# Fitting an antibody to a plant ACT-like domain

An arginine on one of the target's helices is the most distinctive residue of this site, and the starting antibody surrounds it with acidic side chains. A glutamate sits next to it, with hydrophobic patches on either side. The target is a rosid plant bHLH transcription factor ACT-like domain-containing protein, and the binder is an antibody Fv.

Target sequence: MKEEESVGASASCNSSVADVQVKISGSNVIVRVISHKIVGQVSKIITVFERLSFEVLHLNISSMEDTVLYQFVVKIGLECQLSLEELAVGVQQTFCDQKMLTSTG

Starting design: VH: QVQLQESGAELMKPGASVKLSCKTSGYTFTNFNMEWLKQRPGHGLEWVGEIIIVLNVPKYNEKFKGRATFTADTSSNMAYMQLSSLTTEDSAIYYCARDHDDGVPAMDYWGQGTSVTVSS VL: DIVMTQSPSSLSVSAGEKVTLSCKSSQSLLNSYTGNNYLAWYQQKPGQAPKLLIYGASTRASGVPDRFTGSGSGTDFTLTISSVQAEDLAVYYCQNTNPRLSTFGAGTKLELK

This is the structural model for those sequences.
Amino acid sequence: MKEEESVGASASCNSSVADVQVKISGSNVIVRVISHKIVGQVSKIITVFERLSFEVLHLNISSMEDTVLYQFVVKIGLECQLSLEELAVGVQQTFCDQKMLTSTG
Amino acid sequence: QVQLQESGAELMKPGASVKLSCKTSGYTFTNFNMEWLKQRPGHGLEWVGEIIIVLNVPKYNEKFKGRATFTADTSSNMAYMQLSSLTTEDSAIYYCARDHDDGVPAMDYWGQGTSVTVSS
Amino acid sequence: DIVMTQSPSSLSVSAGEKVTLSCKSSQSLLNSYTGNNYLAWYQQKPGQAPKLLIYGASTRASGVPDRFTGSGSGTDFTLTISSVQAEDLAVYYCQNTNPRLSTFGAGTKLELK
């Protein structure tokens, strides 16, 4: 398993928006997200975990100026086949701005 | 503009399998999840499940697990649902719908529906 | 599973009247981390696919007229149509939008007299 999944995932999103790191911690996973403040962003991230049937055990949100650090402790399901890199991509994707587009541009 | 175009009506026999398609346009396919729904006359709407497109991870309502299979082709912006071991209770209109995934789930765009009729 | 109970099952009203539709869930739909209710309302006109009206219990979707108002939290939710118009003839569904397992109410059929 890869030691650090700070991939700067670019599947559909600019990595300059958020830095996502995912690490194994015993039987859990720690997901750290560093980004600028975005209204409603924590809800988007939690929804990804909920869709994957993960349980958020702990969430710490720290901010300084215009930067926010989210730290999730997440219990993953035994049936989960995602790599840590893929999980980071899923979280990174929540920062994509496509969902705010108007109907024609 | 966002569009979801579903495949045409299907006439099927019990025990067969059907594969329904949902062609999307007007948005970035991998930025959203795809939901599948069933509607029988007199039974309202029933959630069949969803697929997380960017991760290629399906999730099924337990009532359909083992019979429903969701797939997606990101090169063609197509989502698919295959339903096996058909019975007359599977006769319904099936919808694909986009989940806006805005931290509060909801289906903001729907296909026109595909009618599946299962009869002997 | 979370059971969604809608009432009434059908309703016949005159144009211009105020209509209140009820949706109750067997468990709270309030997400304790975000404070968001995982509840949506849909309108389905005859021969058409459902259309999103309200999400998050109270947020109107784009293009939905102001006469549609969603309210409530936790287990009790209401869709109010302040002045019913002829084009509002439809079945209205509420949905538990929890990504773990989504369920729908049986619908309320709105008819004009």

The structures and outcomes described here are all computed predictions, and none has been checked at the bench. Binder residues carry H: for the heavy chain or L: for the light chain, while target residues have no prefix. Numbering runs sequentially along each chain.

## 1. H:asparagine 33 to aspartate

There is reason to expect that changing H:asparagine 33 to aspartate weakens binding. In CDR-H1, H:Asn33 rests against the central arginine, Arg51. Aspartate keeps that contact and adds a salt bridge, but H:Asp101 loses its own bridge to Arg51. The acids may be competing for an arginine that is already well supplied. The starting design remains the current lead.

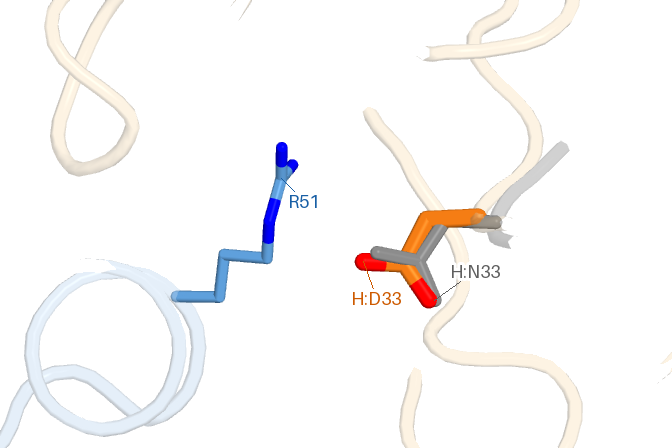
H:asparagine 33 to aspartate beside Arg51, with the old side chain gray, the new one orange and the target blue. These views use one predicted model apiece and draw its polar contacts as dashes; only those that persist from model to model count as bonds in the text.

## 2. H:aspartate 99 to tyrosine

Versus the current lead, the H:aspartate 99 to tyrosine variant is predicted to bind far worse. H:Asp99, in CDR-H3, forms a salt bridge with Arg51. The variant cannot be placed reliably on the target, so its contacts are unknown, but a bulky neutral ring plausibly removes the attraction and crowds the arginine.

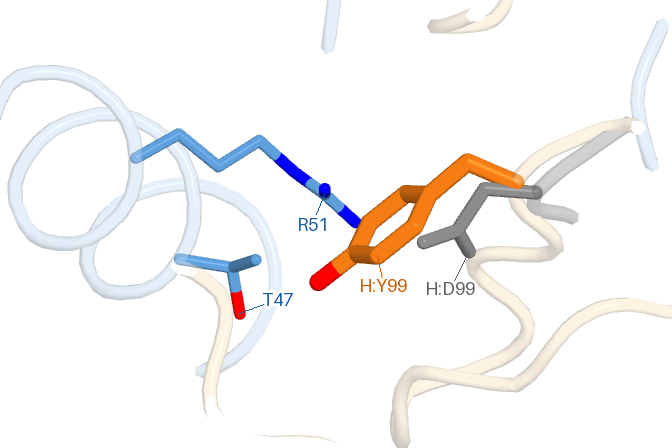
H:aspartate 99 to tyrosine, overlaid on the earlier pose, near Thr47 and Arg51.

## 3. H:phenylalanine 32 to tyrosine

Note that changing H:phenylalanine 32 to tyrosine is expected to leave the complex about as stable as before. Either ring in this CDR-H1 position lies against Gln98, and tyrosine adds a hydrogen bond to that residue's backbone. The bond may only repay the cost of displacing water. The mutation is not kept.

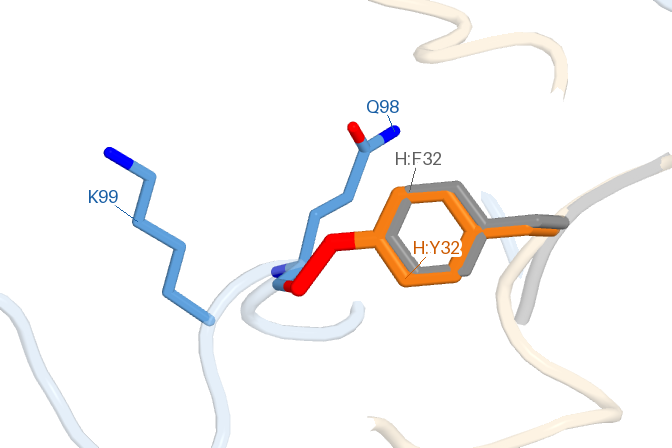
H:phenylalanine 32 to tyrosine, with Gln98 and Lys99.

## 4. L:threonine 34 to glutamine

One would expect the L:threonine 34 to glutamine variant to bind more weakly than the current lead. Both side chains touch Ser43 from CDR-L1, but the neighbors suffer: L:Asn36 loses its hydrogen bond to Ser43, and L:Asn31 and L:Tyr38 lose theirs to Glu50. L:Arg100 gains a salt bridge to Glu50, apparently too little compensation for a disturbed loop. Threonine stays.

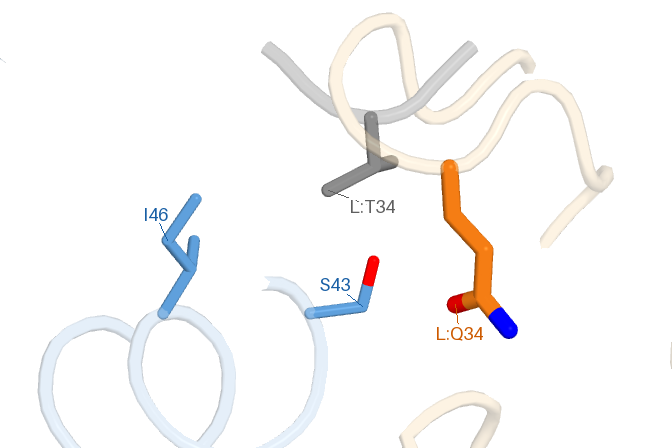
L:threonine 34 to glutamine, with Ser43 and Ile46.

## 5. H:phenylalanine 32 to tyrosine and H:asparagine 33 to arginine

Changing H:phenylalanine 32 to tyrosine together with H:asparagine 33 to arginine is predicted to weaken binding greatly. The original residues touch Gln98 and Arg51 respectively, and the variant yields no trustworthy structure of the complex. Because the tyrosine alone is neutral, suspicion falls on the arginine, which would bring a long, positive side chain up to Arg51. Neither mutation is kept.

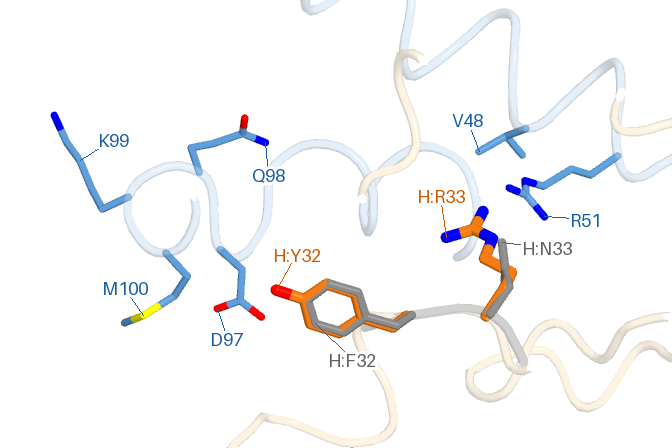
H:phenylalanine 32 to tyrosine and H:asparagine 33 to arginine, with Val48, Arg51 and Asp97 through Met100.

## 6. H:leucine 55 to proline

There is reason to expect that changing H:leucine 55 to proline makes binding neither stronger nor weaker. H:Leu55, in CDR-H2, covers Leu52, Leu82 and Gly90. Proline trades Leu52 for Glu86, while H:Asn31 picks up a contact with Cys96. The exchange seems roughly even, and leucine stays.

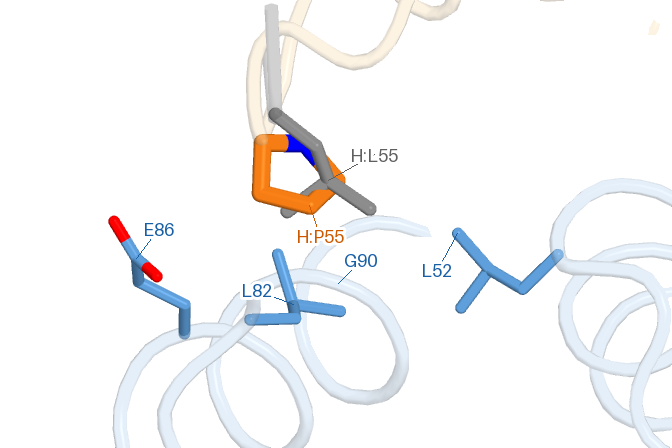
H:leucine 55 to proline, with Leu52, Leu82, Glu86 and Gly90.

## 7. H:isoleucine 52 to leucine

Against the current lead, the H:isoleucine 52 to leucine variant is predicted to bind better. Both isomers sit against the target's Arg51 and Leu52 from CDR-H2. Nearby, H:Glu50 now presses against Arg51 as H:Asn33 loosens its contact. Moving the side chain's branch outward may let the pocket settle more comfortably around the arginine. This variant becomes the current lead.

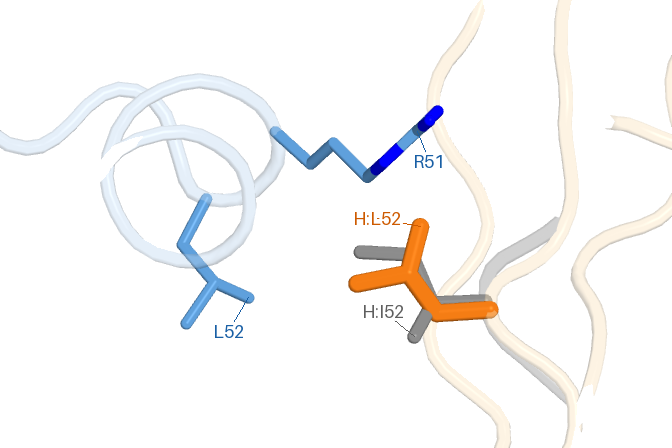
H:isoleucine 52 to leucine, with the target's Arg51 and Leu52.

## 8. H:leucine 55 to valine

Note that changing H:leucine 55 to valine is expected to weaken the complex sharply. In the current lead, leucine reaches Leu52 and Gly90. Valine meets Leu82 and Glu86 instead, and H:Glu50 loses its packing against Arg51. Smaller size is an incomplete explanation, since proline is tolerated in the starting design. Losing Gly90, which proline retains, or branching close to the backbone may matter. Leucine stays.

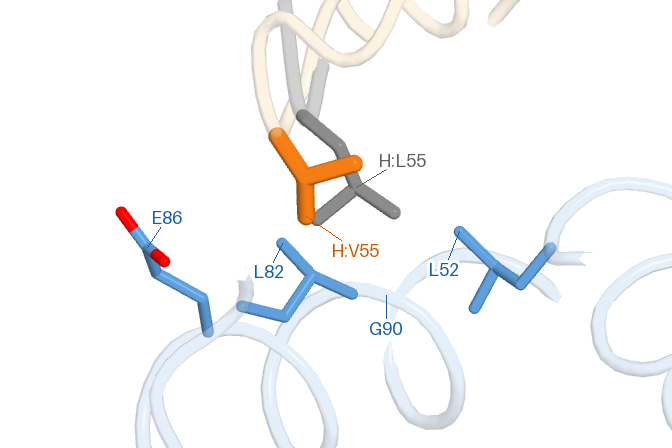
H:leucine 55 to valine, with Leu52, Leu82, Glu86 and Gly90.

## 9. H:asparagine 31 to arginine

One would expect the H:asparagine 31 to arginine variant to bind about as tightly as the current lead. This CDR-H1 position gives up a hydrogen bond from its backbone to Gln93 and gains a contact with Cys96. The changes may cancel, and the mutation is not carried forward.

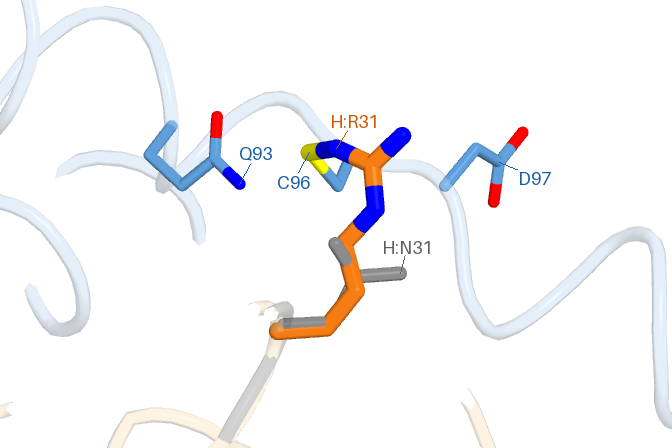
H:asparagine 31 to arginine, with Gln93, Cys96 and Asp97.

## 10. L:asparagine 31 to glutamine

Changing L:asparagine 31 to glutamine strengthens predicted binding. Either amide hydrogen-bonds to Glu50 from CDR-L1, and the only change elsewhere is that H:Glu50 loses packing against Arg51. The contacts do not explain the gain, although the extra methylene might allow better bond geometry. This variant becomes the current lead, with H:Leu52 retained.

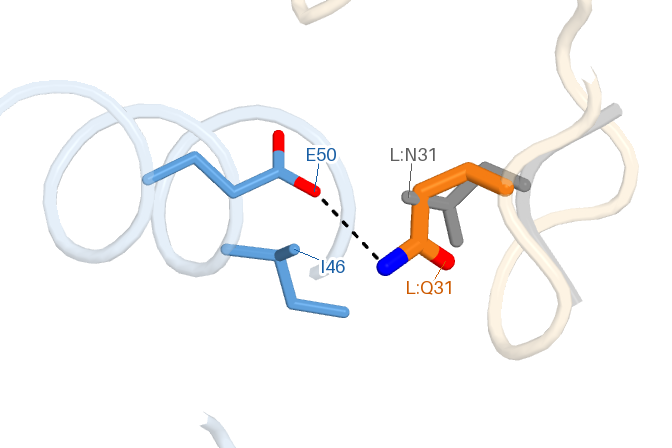
L:asparagine 31 to glutamine, with Ile46 and Glu50.

## 11. H:asparagine 33 to threonine and H:aspartate 101 to glycine

There is reason to expect that changing H:asparagine 33 to threonine along with H:aspartate 101 to glycine makes binding stronger. In the current lead, H:Asn33 only grazes Arg51, whereas threonine lies against it and hydrogen-bonds to it. In CDR-H3, H:Asp101 by now merely brushes Lys44, Thr47 and Arg51, and glycine is similarly detached.

Around them, H:Glu50 and H:Asp99 close in on Arg51, and L:Tyr38 gains a hydrogen bond to Thr47. H:Leu52 releases Arg51, and H:Pro105 releases Thr47. Threonine may fit the arginine better while glycine removes an underused charge, but neither is tried alone, so the credit belongs to the pair. Both enter the current lead.

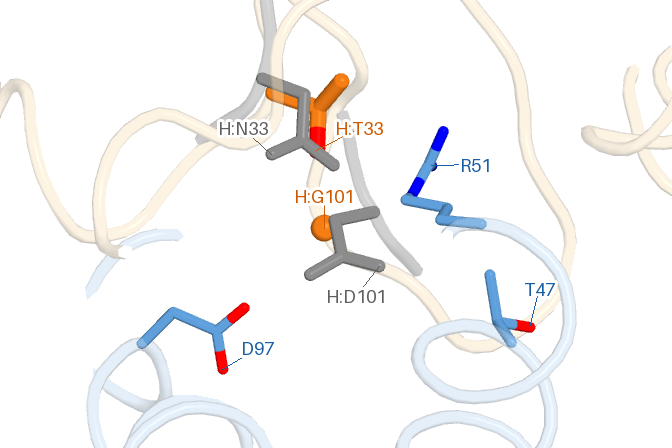
H:asparagine 33 to threonine and H:aspartate 101 to glycine, with Thr47, Arg51 and Asp97.

## 12. H:glutamate 50 to serine

Versus the current lead, the H:glutamate 50 to serine variant is predicted to bind about equally well. The CDR-H2 glutamate forms a salt bridge with Arg51, while serine makes no lasting contact. H:Lys59 shifts its hydrogen bonding from the backbone of Glu50 and Arg51 to Ser53, and L:Tyr38 loses its bond to Thr47. These losses cost surprisingly little, perhaps because H:Glu35 and H:Asp99 still balance the arginine's charge. The current lead stands.

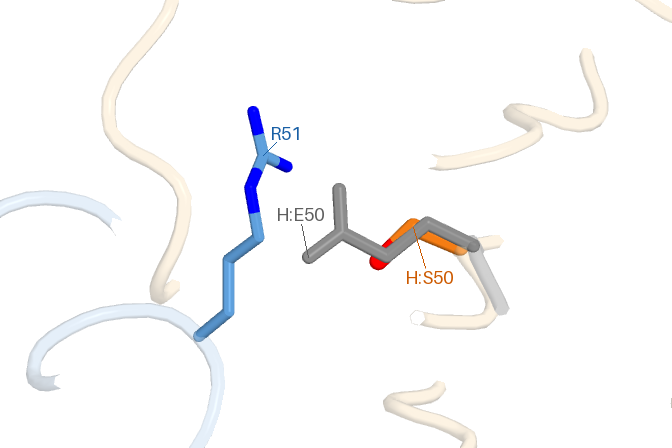
H:glutamate 50 to serine, with Arg51.

## 13. H:lysine 59 to arginine and L:proline 99 to histidine

Note that changing H:lysine 59 to arginine along with L:proline 99 to histidine is expected to weaken the complex. In CDR-H2, arginine still touches Arg51 but lacks lysine's hydrogen bonds to the backbone of Glu50 and Arg51. In CDR-L3, histidine keeps proline's contact with Glu50 but loses Arg51. Hydrogen bonds from L:Tyr38 to Thr47 and from L:Arg100 to the Phe54 backbone also disappear. Either larger side chain could be responsible, and neither is kept.

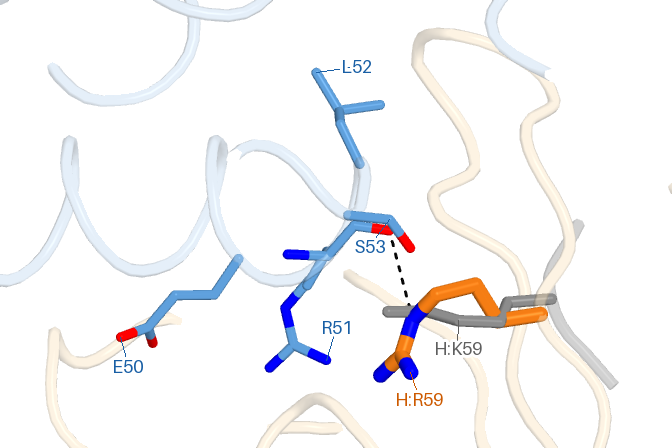
H:lysine 59 to arginine, with Glu50, Arg51, Leu52 and Ser53.

## 14. H:threonine 28 to serine

One would expect the H:threonine 28 to serine variant to bind roughly as tightly as the current lead. This CDR-H1 threonine has no persistent partner on the target. Serine touches Leu101, while L:Tyr38 loses its hydrogen bond to Thr47. A conservative change at the rim plausibly matters little, and threonine stays.

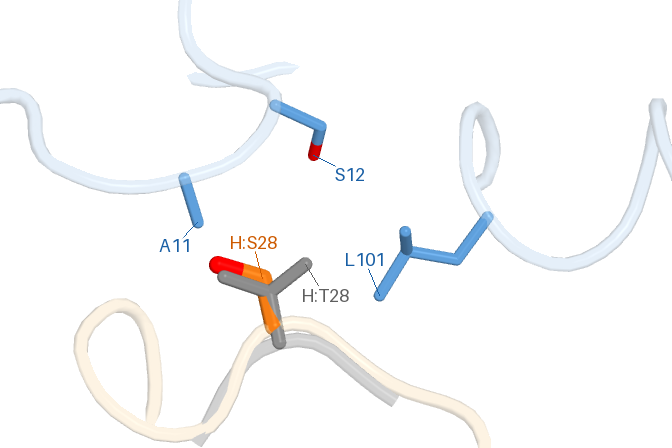
H:threonine 28 to serine, with Ala11, Ser12 and Leu101.

## 15. H:leucine 55 to tyrosine

Changing H:leucine 55 to tyrosine greatly weakens predicted binding. Leucine now nestles among Leu52, Leu82, Glu86, Val89 and Gly90. Tyrosine exchanges Val89 for Leu87 and hydrogen-bonds to the backbone of Leu87 and Gly90. Elsewhere, H:Asn31 loses its bond to Gln93, H:Glu50 its packing against Arg51, and L:Tyr33 its bond to the Val56 backbone. Losses on both chains suggest that accommodating the ring shifts the whole antibody. Leucine stays.

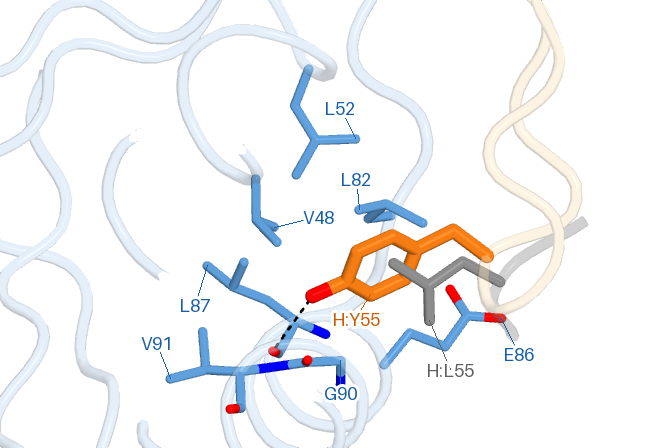
H:leucine 55 to tyrosine, with target residues including Leu52, Leu82, Glu86, Leu87 and Gly90.

## The resulting design

The best design overall is variant 11, which is predicted to bind far better than the start and has a confidently modelled interface. It combines H:isoleucine 52 to leucine, L:asparagine 31 to glutamine, H:asparagine 33 to threonine and H:aspartate 101 to glycine.

Final design: VH: QVQLQESGAELMKPGASVKLSCKTSGYTFTNFTMEWLKQRPGHGLEWVGEILIVLNVPKYNEKFKGRATFTADTSSNMAYMQLSSLTTEDSAIYYCARDHGDGVPAMDYWGQGTSVTVSS VL: DIVMTQSPSSLSVSAGEKVTLSCKSSQSLLQSYTGNNYLAWYQQKPGQAPKLLIYGASTRASGVPDRFTGSGSGTDFTLTISSVQAEDLAVYYCQNTNPRLSTFGAGTKLELK

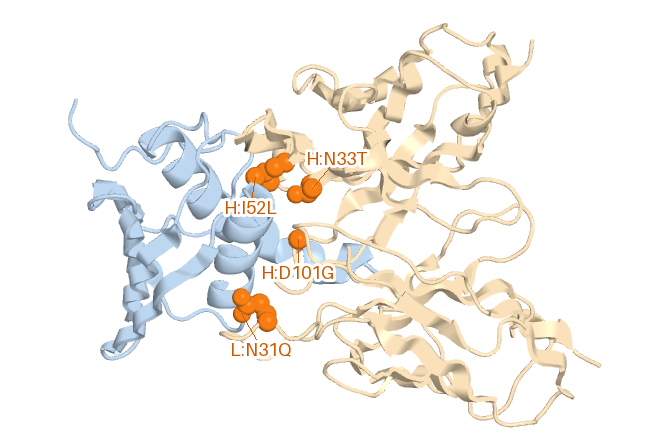
The whole final complex, with the target pale blue, the binder pale orange and the side chains that differ from the start as orange spheres.

## What this target wants from a binder

The predictions favor a snug, acidic pocket for Arg51, with salt bridges from H:Glu35 and H:Asp99 and a small polar H:Thr33 paired with H:Gly101. More negative charge is not automatically helpful: H:Glu50 is replaceable by serine, and aspartate at H:33 is disfavored. So are tyrosine at H:99 and, by inference, arginine at H:33.

For the patch around the target's Leu52 and Gly90, the predictions favor leucine at both H:52 and H:55. Shape appears to matter at H:55, where proline is tolerated but valine and tyrosine are costly.

Around Ser43, Thr47 and Glu50, they favor hydrogen bonding from L:Gln31, L:Asn36 and L:Tyr38, with compact L:Thr34 alongside and the L:Tyr33 ring against Ile46, Val56 and Leu59. H:Lys59 and L:Pro99 are preferred over the bulkier pair tried. Throughout, the predictions argue against side chains that gain a local contact by unsettling the contacts around them.